# Changing a nanobody against ThiS

The target is the thiamine biosynthesis protein ThiS from Pseudomonadota: MRLEVNGTPQELRATTLSDLIDELGYEAACVATALNGHFVPLGLRGATPLSEGAKVEVLAPMQGG

The starting binder is a 125-residue nanobody: QVQLQESGGGLVQPGGSLRLSCAASGLVSSILYMGWFRQAPGKEREFVAMIRWSGGRTDYADSVKGRFTISRDNGKNTVYLQMDSLKPEDTAVYYCAAYVSIRGPGGVEYTESSWGQGTQVTVSS

Computed backbone of the complex, before any changes:
Amino acid sequence: MRLEVNGTPQELRATTLSDLIDELGYEAACVATALNGHFVPLGLRGATPLSEGAKVEVLAPMQGG
Amino acid sequence: QVQLQESGGGLVQPGGSLRLSCAASGLVSSILYMGWFRQAPGKEREFVAMIRWSGGRTDYADSVKGRFTISRDNGKNTVYLQMDSLKPEDTAVYYCAAYVSIRGPGGVEYTESSWGQGTQVTVSS
């Protein structure tokens, strides 16, 4: 499935937002997530399907460049 | 670039309240989200609260829902974290974060984070 993560196109196997967070290696409690500009709380990620071309923001503790 | 300055941390007794502030400066028109993370000694930095700059939608960690409120001043580039009913488990360094849109090589837009220096919140009798 082709998605945008933080503006970067990626080919990923995940079909739900929860699976996406796991595939990308994030700890679930350490991030906030939004799908197409709408926040998805941690408890709803497993029931949130992803579509081809979806825009996902993963708001995580990261060091800047 | 966006610069962030936290304030409002301190020592408070259980059941007390604090209000954190985070002022953003610099290229503030690029901000998509602002919010708070916290880090207790020996633990990973965890999500606390986030506000979407456009529209003001919010999200909270389950551990703080109903006790913490994130808000912003529409006339200023400042977010607030109102922390009520504080517990010893809320003791941590609280970091302000901003997630900004950056235009990279080839005109590709991506999201990058900026961070404050942190402010200590201690909840103890």

The site spans strands and loops of the target, including the nonpolar V31, A32, F39, L59 and P61, the acidic E57, and the backbone at N6, A29 and G37. Below, target residues are always labelled as such, and all others belong to the binder. Numbering is sequential along each chain, not an antibody scheme.

At the start, Y33 in CDR1 and M50, R52 and D59 in CDR2 gather around target F39. In CDR3, Y99 meets target L59, and T111 meets target N6 and E57. Framework residues F37, R45 and W115 cover target P61.

All structures and outcomes here are computed rather than measured, with each effect resting on how a structure prediction model rates the interface. Each trial is compared with the parent sequence, the best design up to that point.

## Trial 1: Y99S+Y110F

Problem: Consider Y99S+Y110F in CDR3. Does it raise, lower or preserve predicted binding?

Solution: It lowers it sharply. Y99 lies against target L59 and hydrogen-bonds to the backbone of target A60, while Y110 only grazes the loop around target G7. The variant cannot be placed with confidence. Losing the ring at 99 is a plausible cause, but neither change is isolated.

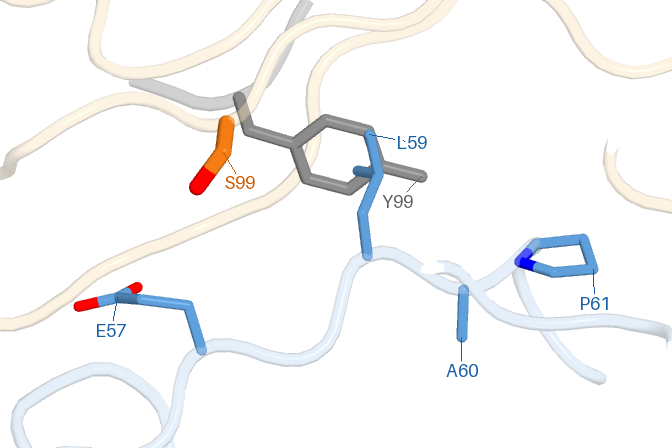
Y99S near target E57, L59, A60 and P61, with the old side chain gray, the new one orange and target residues blue. Dashes in these pictures mark polar contacts in a single prediction; the discussion ignores those that don't recur across predictions.

## Trial 2: M50W+R52F+R57E

Problem: Does the CDR2 variant M50W+R52F+R57E lose predicted affinity?

Solution: Yes, a great deal, and no reliable pose emerges. In the parent sequence, M50 touches target F39 and L59, R52 hydrogen-bonds to the backbone of target G37, and R57 skims target F39. Phenylalanine cannot supply that side-chain bond and tryptophan may crowd the site, though any of the changes could contribute.

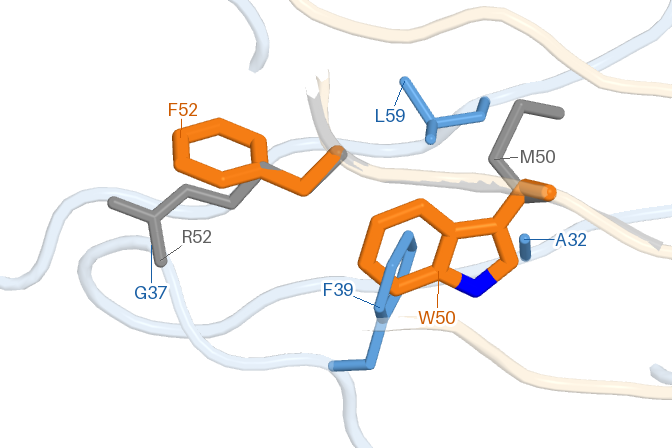
M50W and R52F laid onto the parent pose, near target G37, F39 and L59.

## Trial 3: Y33K+R57N

Problem: Is Y33K+R57N likely to hurt the interaction?

Solution: Yes, it is predicted to hurt badly. Y33 rests on target F39, E57 and L59, whereas R57 is peripheral. The variant's placement is uncertain, so its contacts are unknown. Lysine may be a poor substitute for a broad ring, even with an acid nearby.

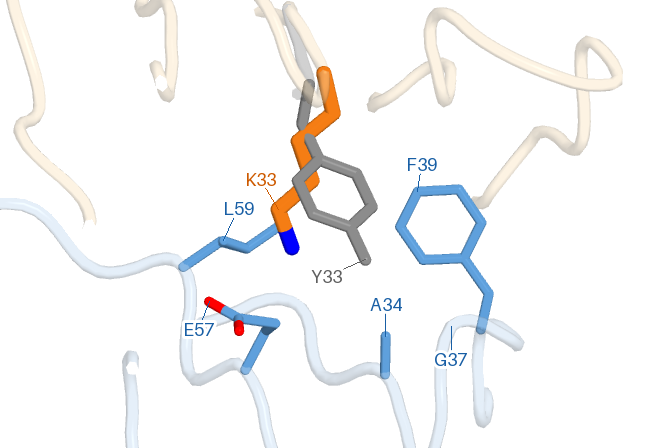
Y33K laid onto the parent pose, near target F39, E57 and L59.

## Trial 4: R57G+T111R+S113P

Problem: Consider R57G+T111R+S113P. Does modelled binding rise, fall or hold?

Solution: It roughly holds, and the parent sequence stays. R111 forms a salt bridge with target E57 but gives up the backbone hydrogen bond to target N6. Positions 57 and 113 remain marginal. R52 gains packing against target G37, while F47 loses its backbone bond to target A29. These gains and losses may cancel.

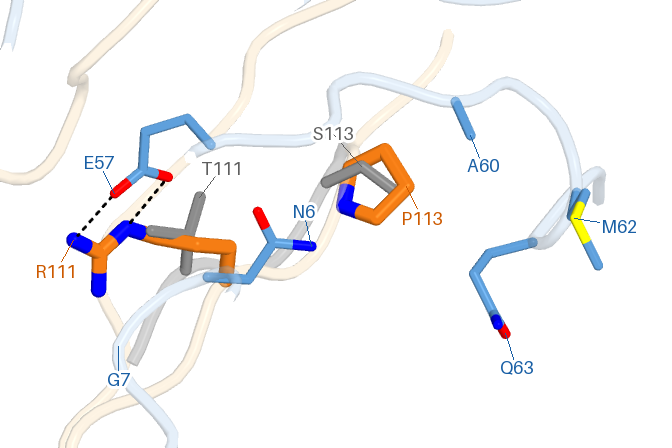
T111R and S113P near target N6, E57, A60, M62 and Q63.

## Trial 5: R57S

Problem: Does the R57S variant lose predicted affinity?

Solution: No, it gains affinity in the model, and R57S is carried forward. Both side chains only brush target F39, but R52 now also lies against target G37. A smaller, uncharged neighbour may let R52 settle, although the same contact appears in trial 4 without a net gain.

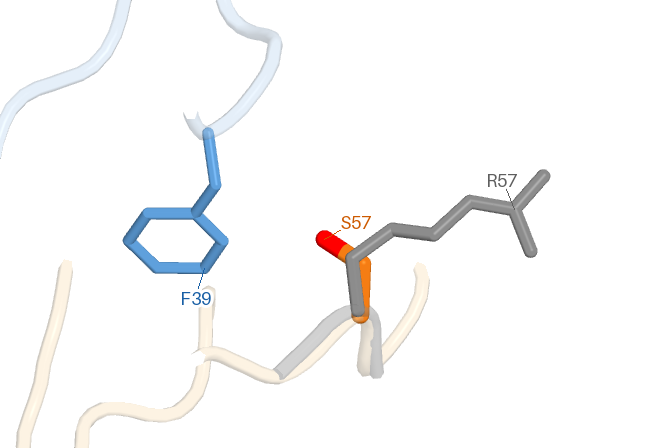
R57S beside target F39.

## Trial 6: T111S

Problem: Would you expect T111S to hurt the interaction?

Solution: Yes, predicted binding weakens. Serine keeps threonine's packing and backbone bond with target N6, and makes a hydrogen bond to target E57 that T111 lacks in the current parent sequence. The contacts do not explain the loss.

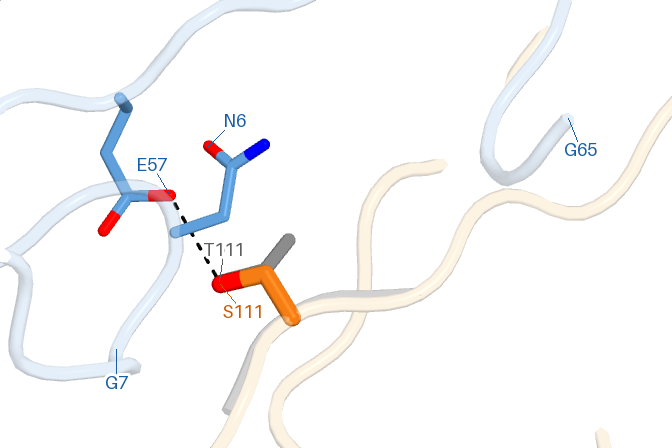
T111S near target N6, G7 and E57.

## Trial 7: L32K+Y99L+T111S

Problem: Consider L32K+Y99L+T111S. Does it raise, lower or preserve predicted binding?

Solution: It raises it, and all three changes join the parent sequence. In CDR1, L32 has no lasting contact, whereas K32 forms a salt bridge with target E57. L99 gives up tyrosine's bond to target A60 and fits against target E57 and L59. S111 still holds target N6.

Elsewhere, F37 gains target V31 and L59 and D59 gains target P41, while Y33 leaves target L59 and R52 loses its packing against target G37. Since T111S alone is unfavorable, the benefit probably involves K32, L99 or both.

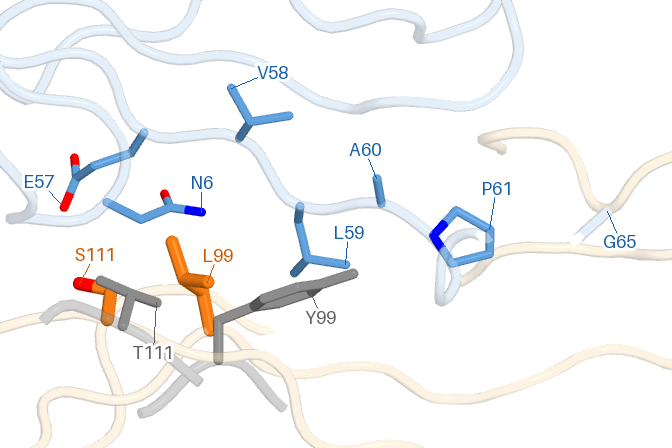
Y99L and T111S near target N6, E57, L59 and A60.

## Trial 8: R52K+S57Y

Problem: Does the R52K+S57Y variant lose affinity in the model?

Solution: Yes, predicted affinity drops. K52 keeps the bond to the backbone of target G37 but leaves target F39, which Y57 now contacts more fully than serine does. S113 and W115 both lose target L59. The added ring apparently does not make up for the lost packing.

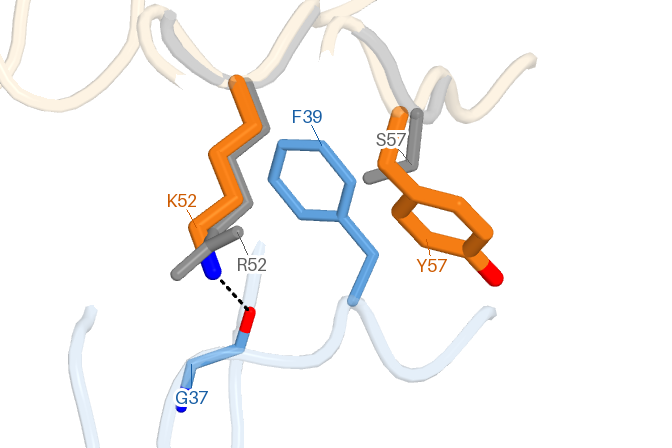
R52K and S57Y near target G37 and F39.

## Trial 9: R52T

Problem: Is R52T likely to weaken the interaction?

Solution: Yes, the model predicts weaker binding. T52 still touches target F39 but lacks arginine's bond to the backbone of target G37, and S113 loses target L59. Threonine is probably too short to span a gap that arginine and lysine both cross.

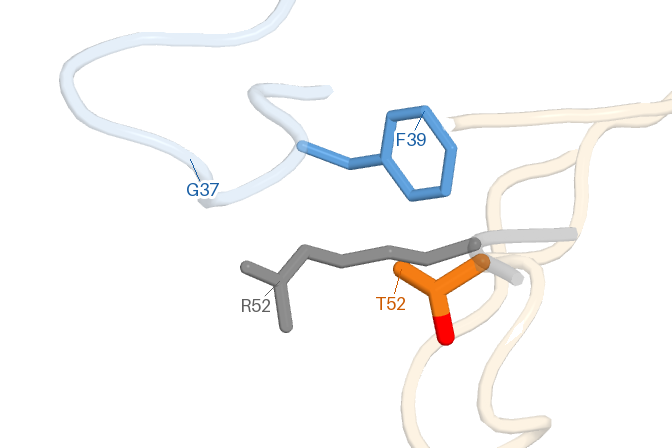
R52T near target G37 and F39.

## Trial 10: Y33R

Problem: Consider Y33R. Does computed binding rise, fall or hold?

Solution: It falls steeply. Y33 now lies against target A34, F39 and E57, hydrogen-bonding to the last. R33 keeps target F39, forms a salt bridge with target E57 and bonds to the backbone of target G37, but R52 loses its hold on target G37 and F39. The new polar contacts seem to cost both ring packing and a neighbour's grip.

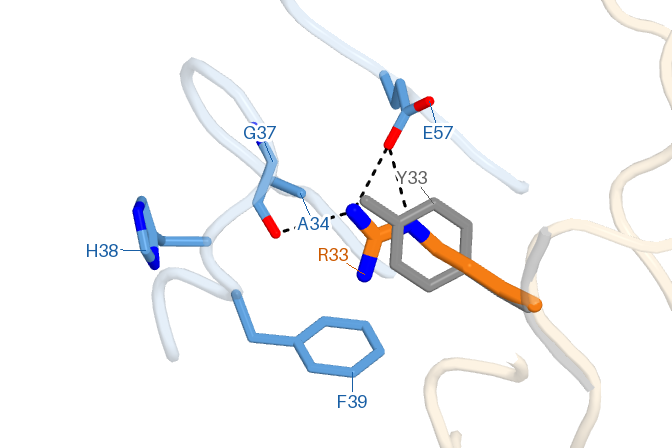
Y33R near target A34, G37, F39 and E57.

## Trial 11: A98F+E109D

Problem: Does the CDR3 variant A98F+E109D lose predicted affinity?

Solution: Yes, by a wide margin. Before and after, position 98 hardly reaches target L59 and position 109 hardly reaches target G7. Yet S113 and W115 lose target L59, and Y110 loses target G7. This suggests an indirect disturbance of the loop, perhaps from the bulky phenylalanine.

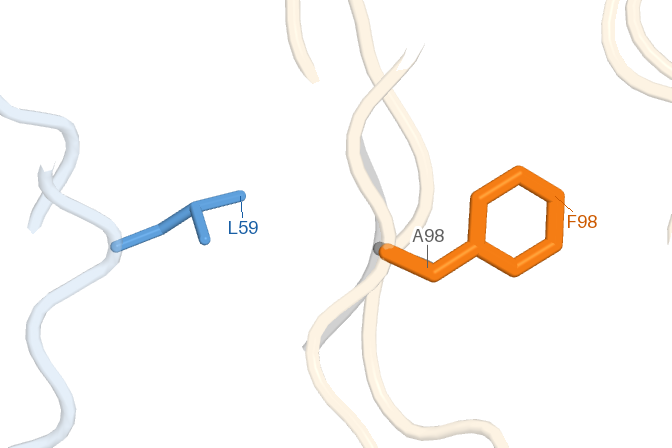
A98F near target L59.

## Trial 12: Y33R+A97I+S111E

Problem: Would Y33R+A97I+S111E be expected to hurt binding?

Solution: Yes, the predicted loss is large. In the parent sequence, Y33 spans target A34, F39 and E57, A97 in CDR3 touches target L59, and S111 holds target N6. The variant has no dependable pose. Y33R is very unfavorable alone, so little can be concluded about its partners.

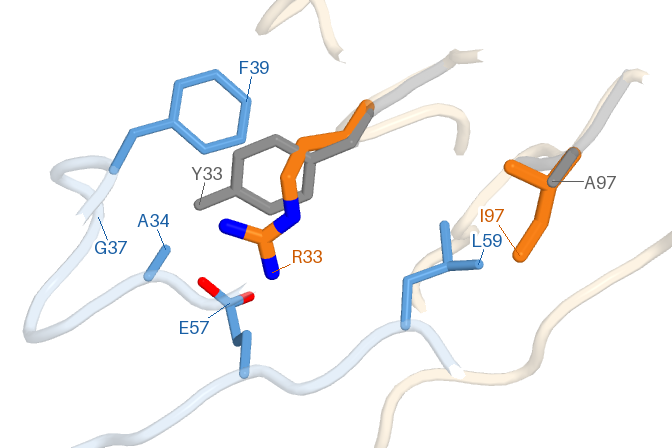
Y33R and A97I laid onto the parent pose, near target A34, F39, E57 and L59.

## Trial 13: L99I

Problem: Consider L99I. Does it raise, lower or preserve predicted binding?

Solution: It lowers it greatly. I99 keeps target L59 but loses target E57. Y33 also loses its bond to target E57, and S113 leaves target L59. The drop comes despite S111 bonding to target E57, R52 packing against target G37, and E44 escaping the like charge of target E27. Isoleucine branches closer to the backbone than leucine, so shape probably matters here.

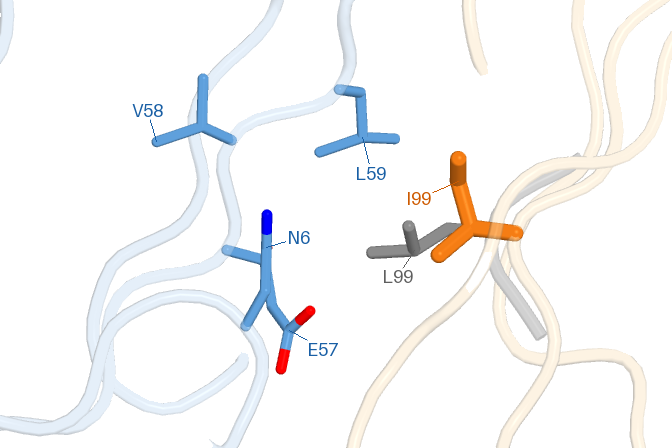
L99I near target N6, E57, V58 and L59.

## Trial 14: A98V+S111R

Problem: Does the A98V+S111R variant lose predicted affinity?

Solution: Yes, it does, and the binder sits differently. V98 makes a backbone hydrogen bond with target M62, where A98 merely skims target L59. R111 has no stable contact, so the link to target N6 is gone. Trial 4 also loses that backbone bond with R111, but the shifted pose here could stem from either change.

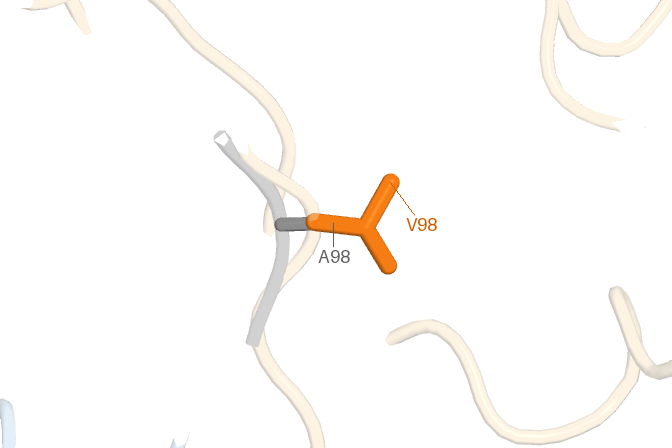
A98V with the old binder laid onto the new pose and no target residue near enough to draw.

## Trial 15: S57T+D59S+A97L

Problem: Is S57T+D59S+A97L likely to hurt the interaction?

Solution: Yes, modelled binding is much weaker. Position 57 stays marginal, S59 keeps target F39 but loses target P41, and position 97 shifts from target L59 to target A60. Y33 gains target L59 but loses its bond to target E57, S113 bonds to the backbone of target A60, and F37 and Y110 each shed a contact. A larger residue at 97 may displace its neighbours, though it is not tested alone.

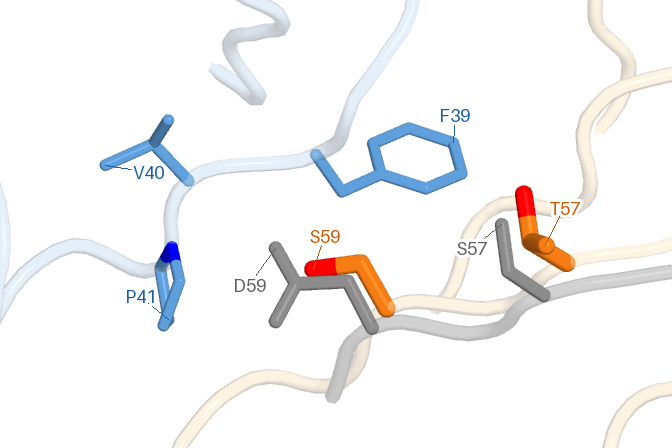
D59S and S57T near target F39, V40 and P41.

## Trial 16: Y33W+R52K

Problem: Consider Y33W+R52K. Does predicted binding rise, fall or hold?

Solution: It rises, and both changes are carried forward. W33 lacks tyrosine's hydrogen bond but keeps its packing partners and adds target A32, T33 and L59. K52 retains arginine's contacts with target G37 and F39, while Y110 loses target G7. The wider ring plausibly covers the largely nonpolar strands better, although the two changes cannot be credited separately.

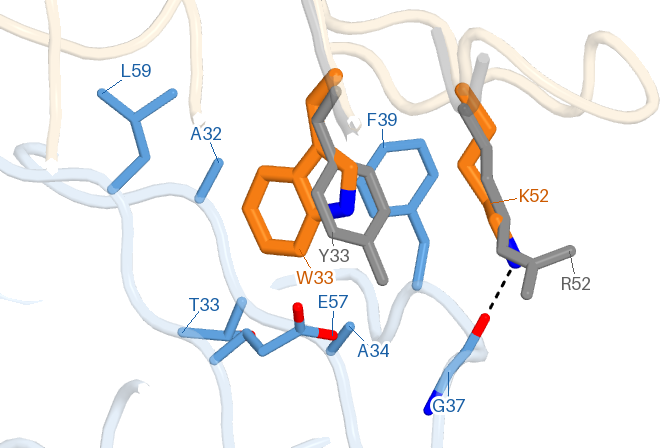
Y33W and R52K near target A32, T33, A34, G37, F39, E57 and L59.

## Trial 17: S57K+A98F

Problem: Does the S57K+A98F variant lose predicted affinity?

Solution: Yes, heavily. K57 loses serine's faint contact with target F39, and F98, like alanine, only grazes target L59. W33 gains a hydrogen bond to target E57, but F37, F47 and S113 lose target P61, V31 and L59 respectively. As in trial 11, A98F accompanies lost packing elsewhere, suggesting that bulk fits poorly here.

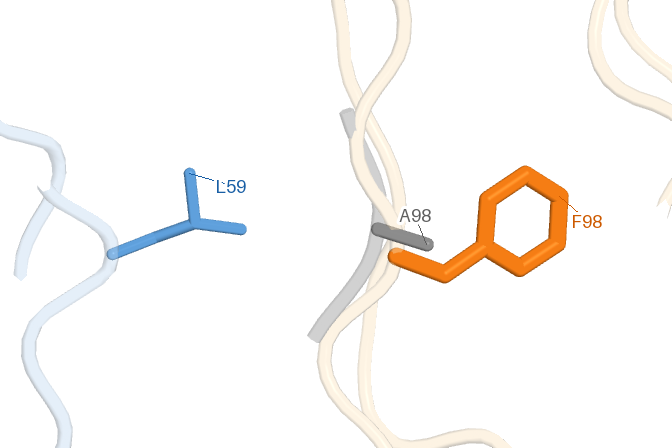
A98F beside target L59.

## Trial 18: S57T+L99F

Problem: Would you expect S57T+L99F to hurt the interaction?

Solution: Yes, the model predicts severe harm and cannot place the binder reliably. L99 fits against target E57 and L59, while S57 scarcely meets target F39. A rigid ring may not suit the packing around 99. The starting design accommodates tyrosine there, however, so size alone is an incomplete explanation, and S57T may contribute.

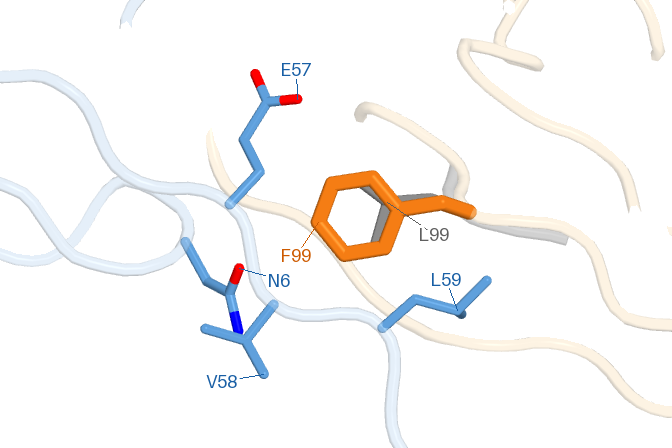
L99F near target N6, E57, V58 and L59.

## The resulting design

The best design comes from trial 16 and carries L32K+Y33W+R52K+R57S+Y99L+T111S. It is predicted to bind far better than the start, with a confidently modelled interface.

Its sequence is: QVQLQESGGGLVQPGGSLRLSCAASGLVSSIKWMGWFRQAPGKEREFVAMIKWSGGSTDYADSVKGRFTISRDNGKNTVYLQMDSLKPEDTAVYYCAALVSIRGPGGVEYSESSWGQGTQVTVSS

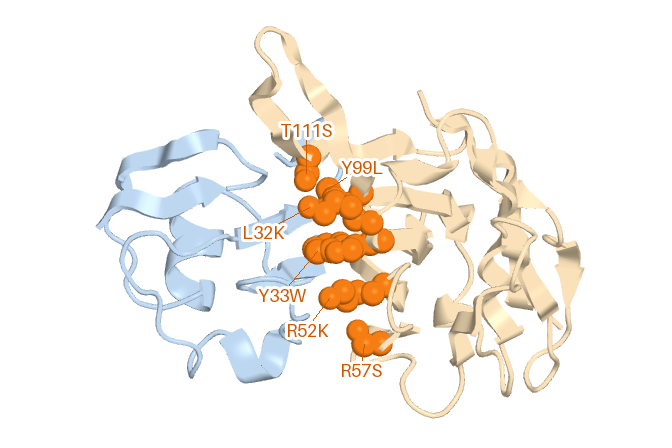
The whole final complex, with the target pale blue, the binder pale orange and side chains that differ from the start as orange spheres.

## What ThiS wants from a binder

The predictions favor broad nonpolar coverage of target F39, L59 and P61. That means a large aromatic at 33, with tryptophan in the best design, and leucine at 99. M50, A97, S113 and framework residues F37, R45 and W115 support them.

Around this core, they favor a long hydrogen-bond donor, lysine or arginine, at 52 to reach target G37, and serine over arginine at 57. The best design also pairs K32 with target E57 and keeps backbone bonds from F47 to target A29 and from S111 to target N6.

Single changes argue against arginine at 33, threonine at 52 and isoleucine at 99. Combined changes caution, less directly, against lysine at 33, larger residues at 97 and 98, and serine or phenylalanine at 99. An added hydrogen bond or salt bridge does not guarantee better predicted binding, particularly when the surrounding packing is lost.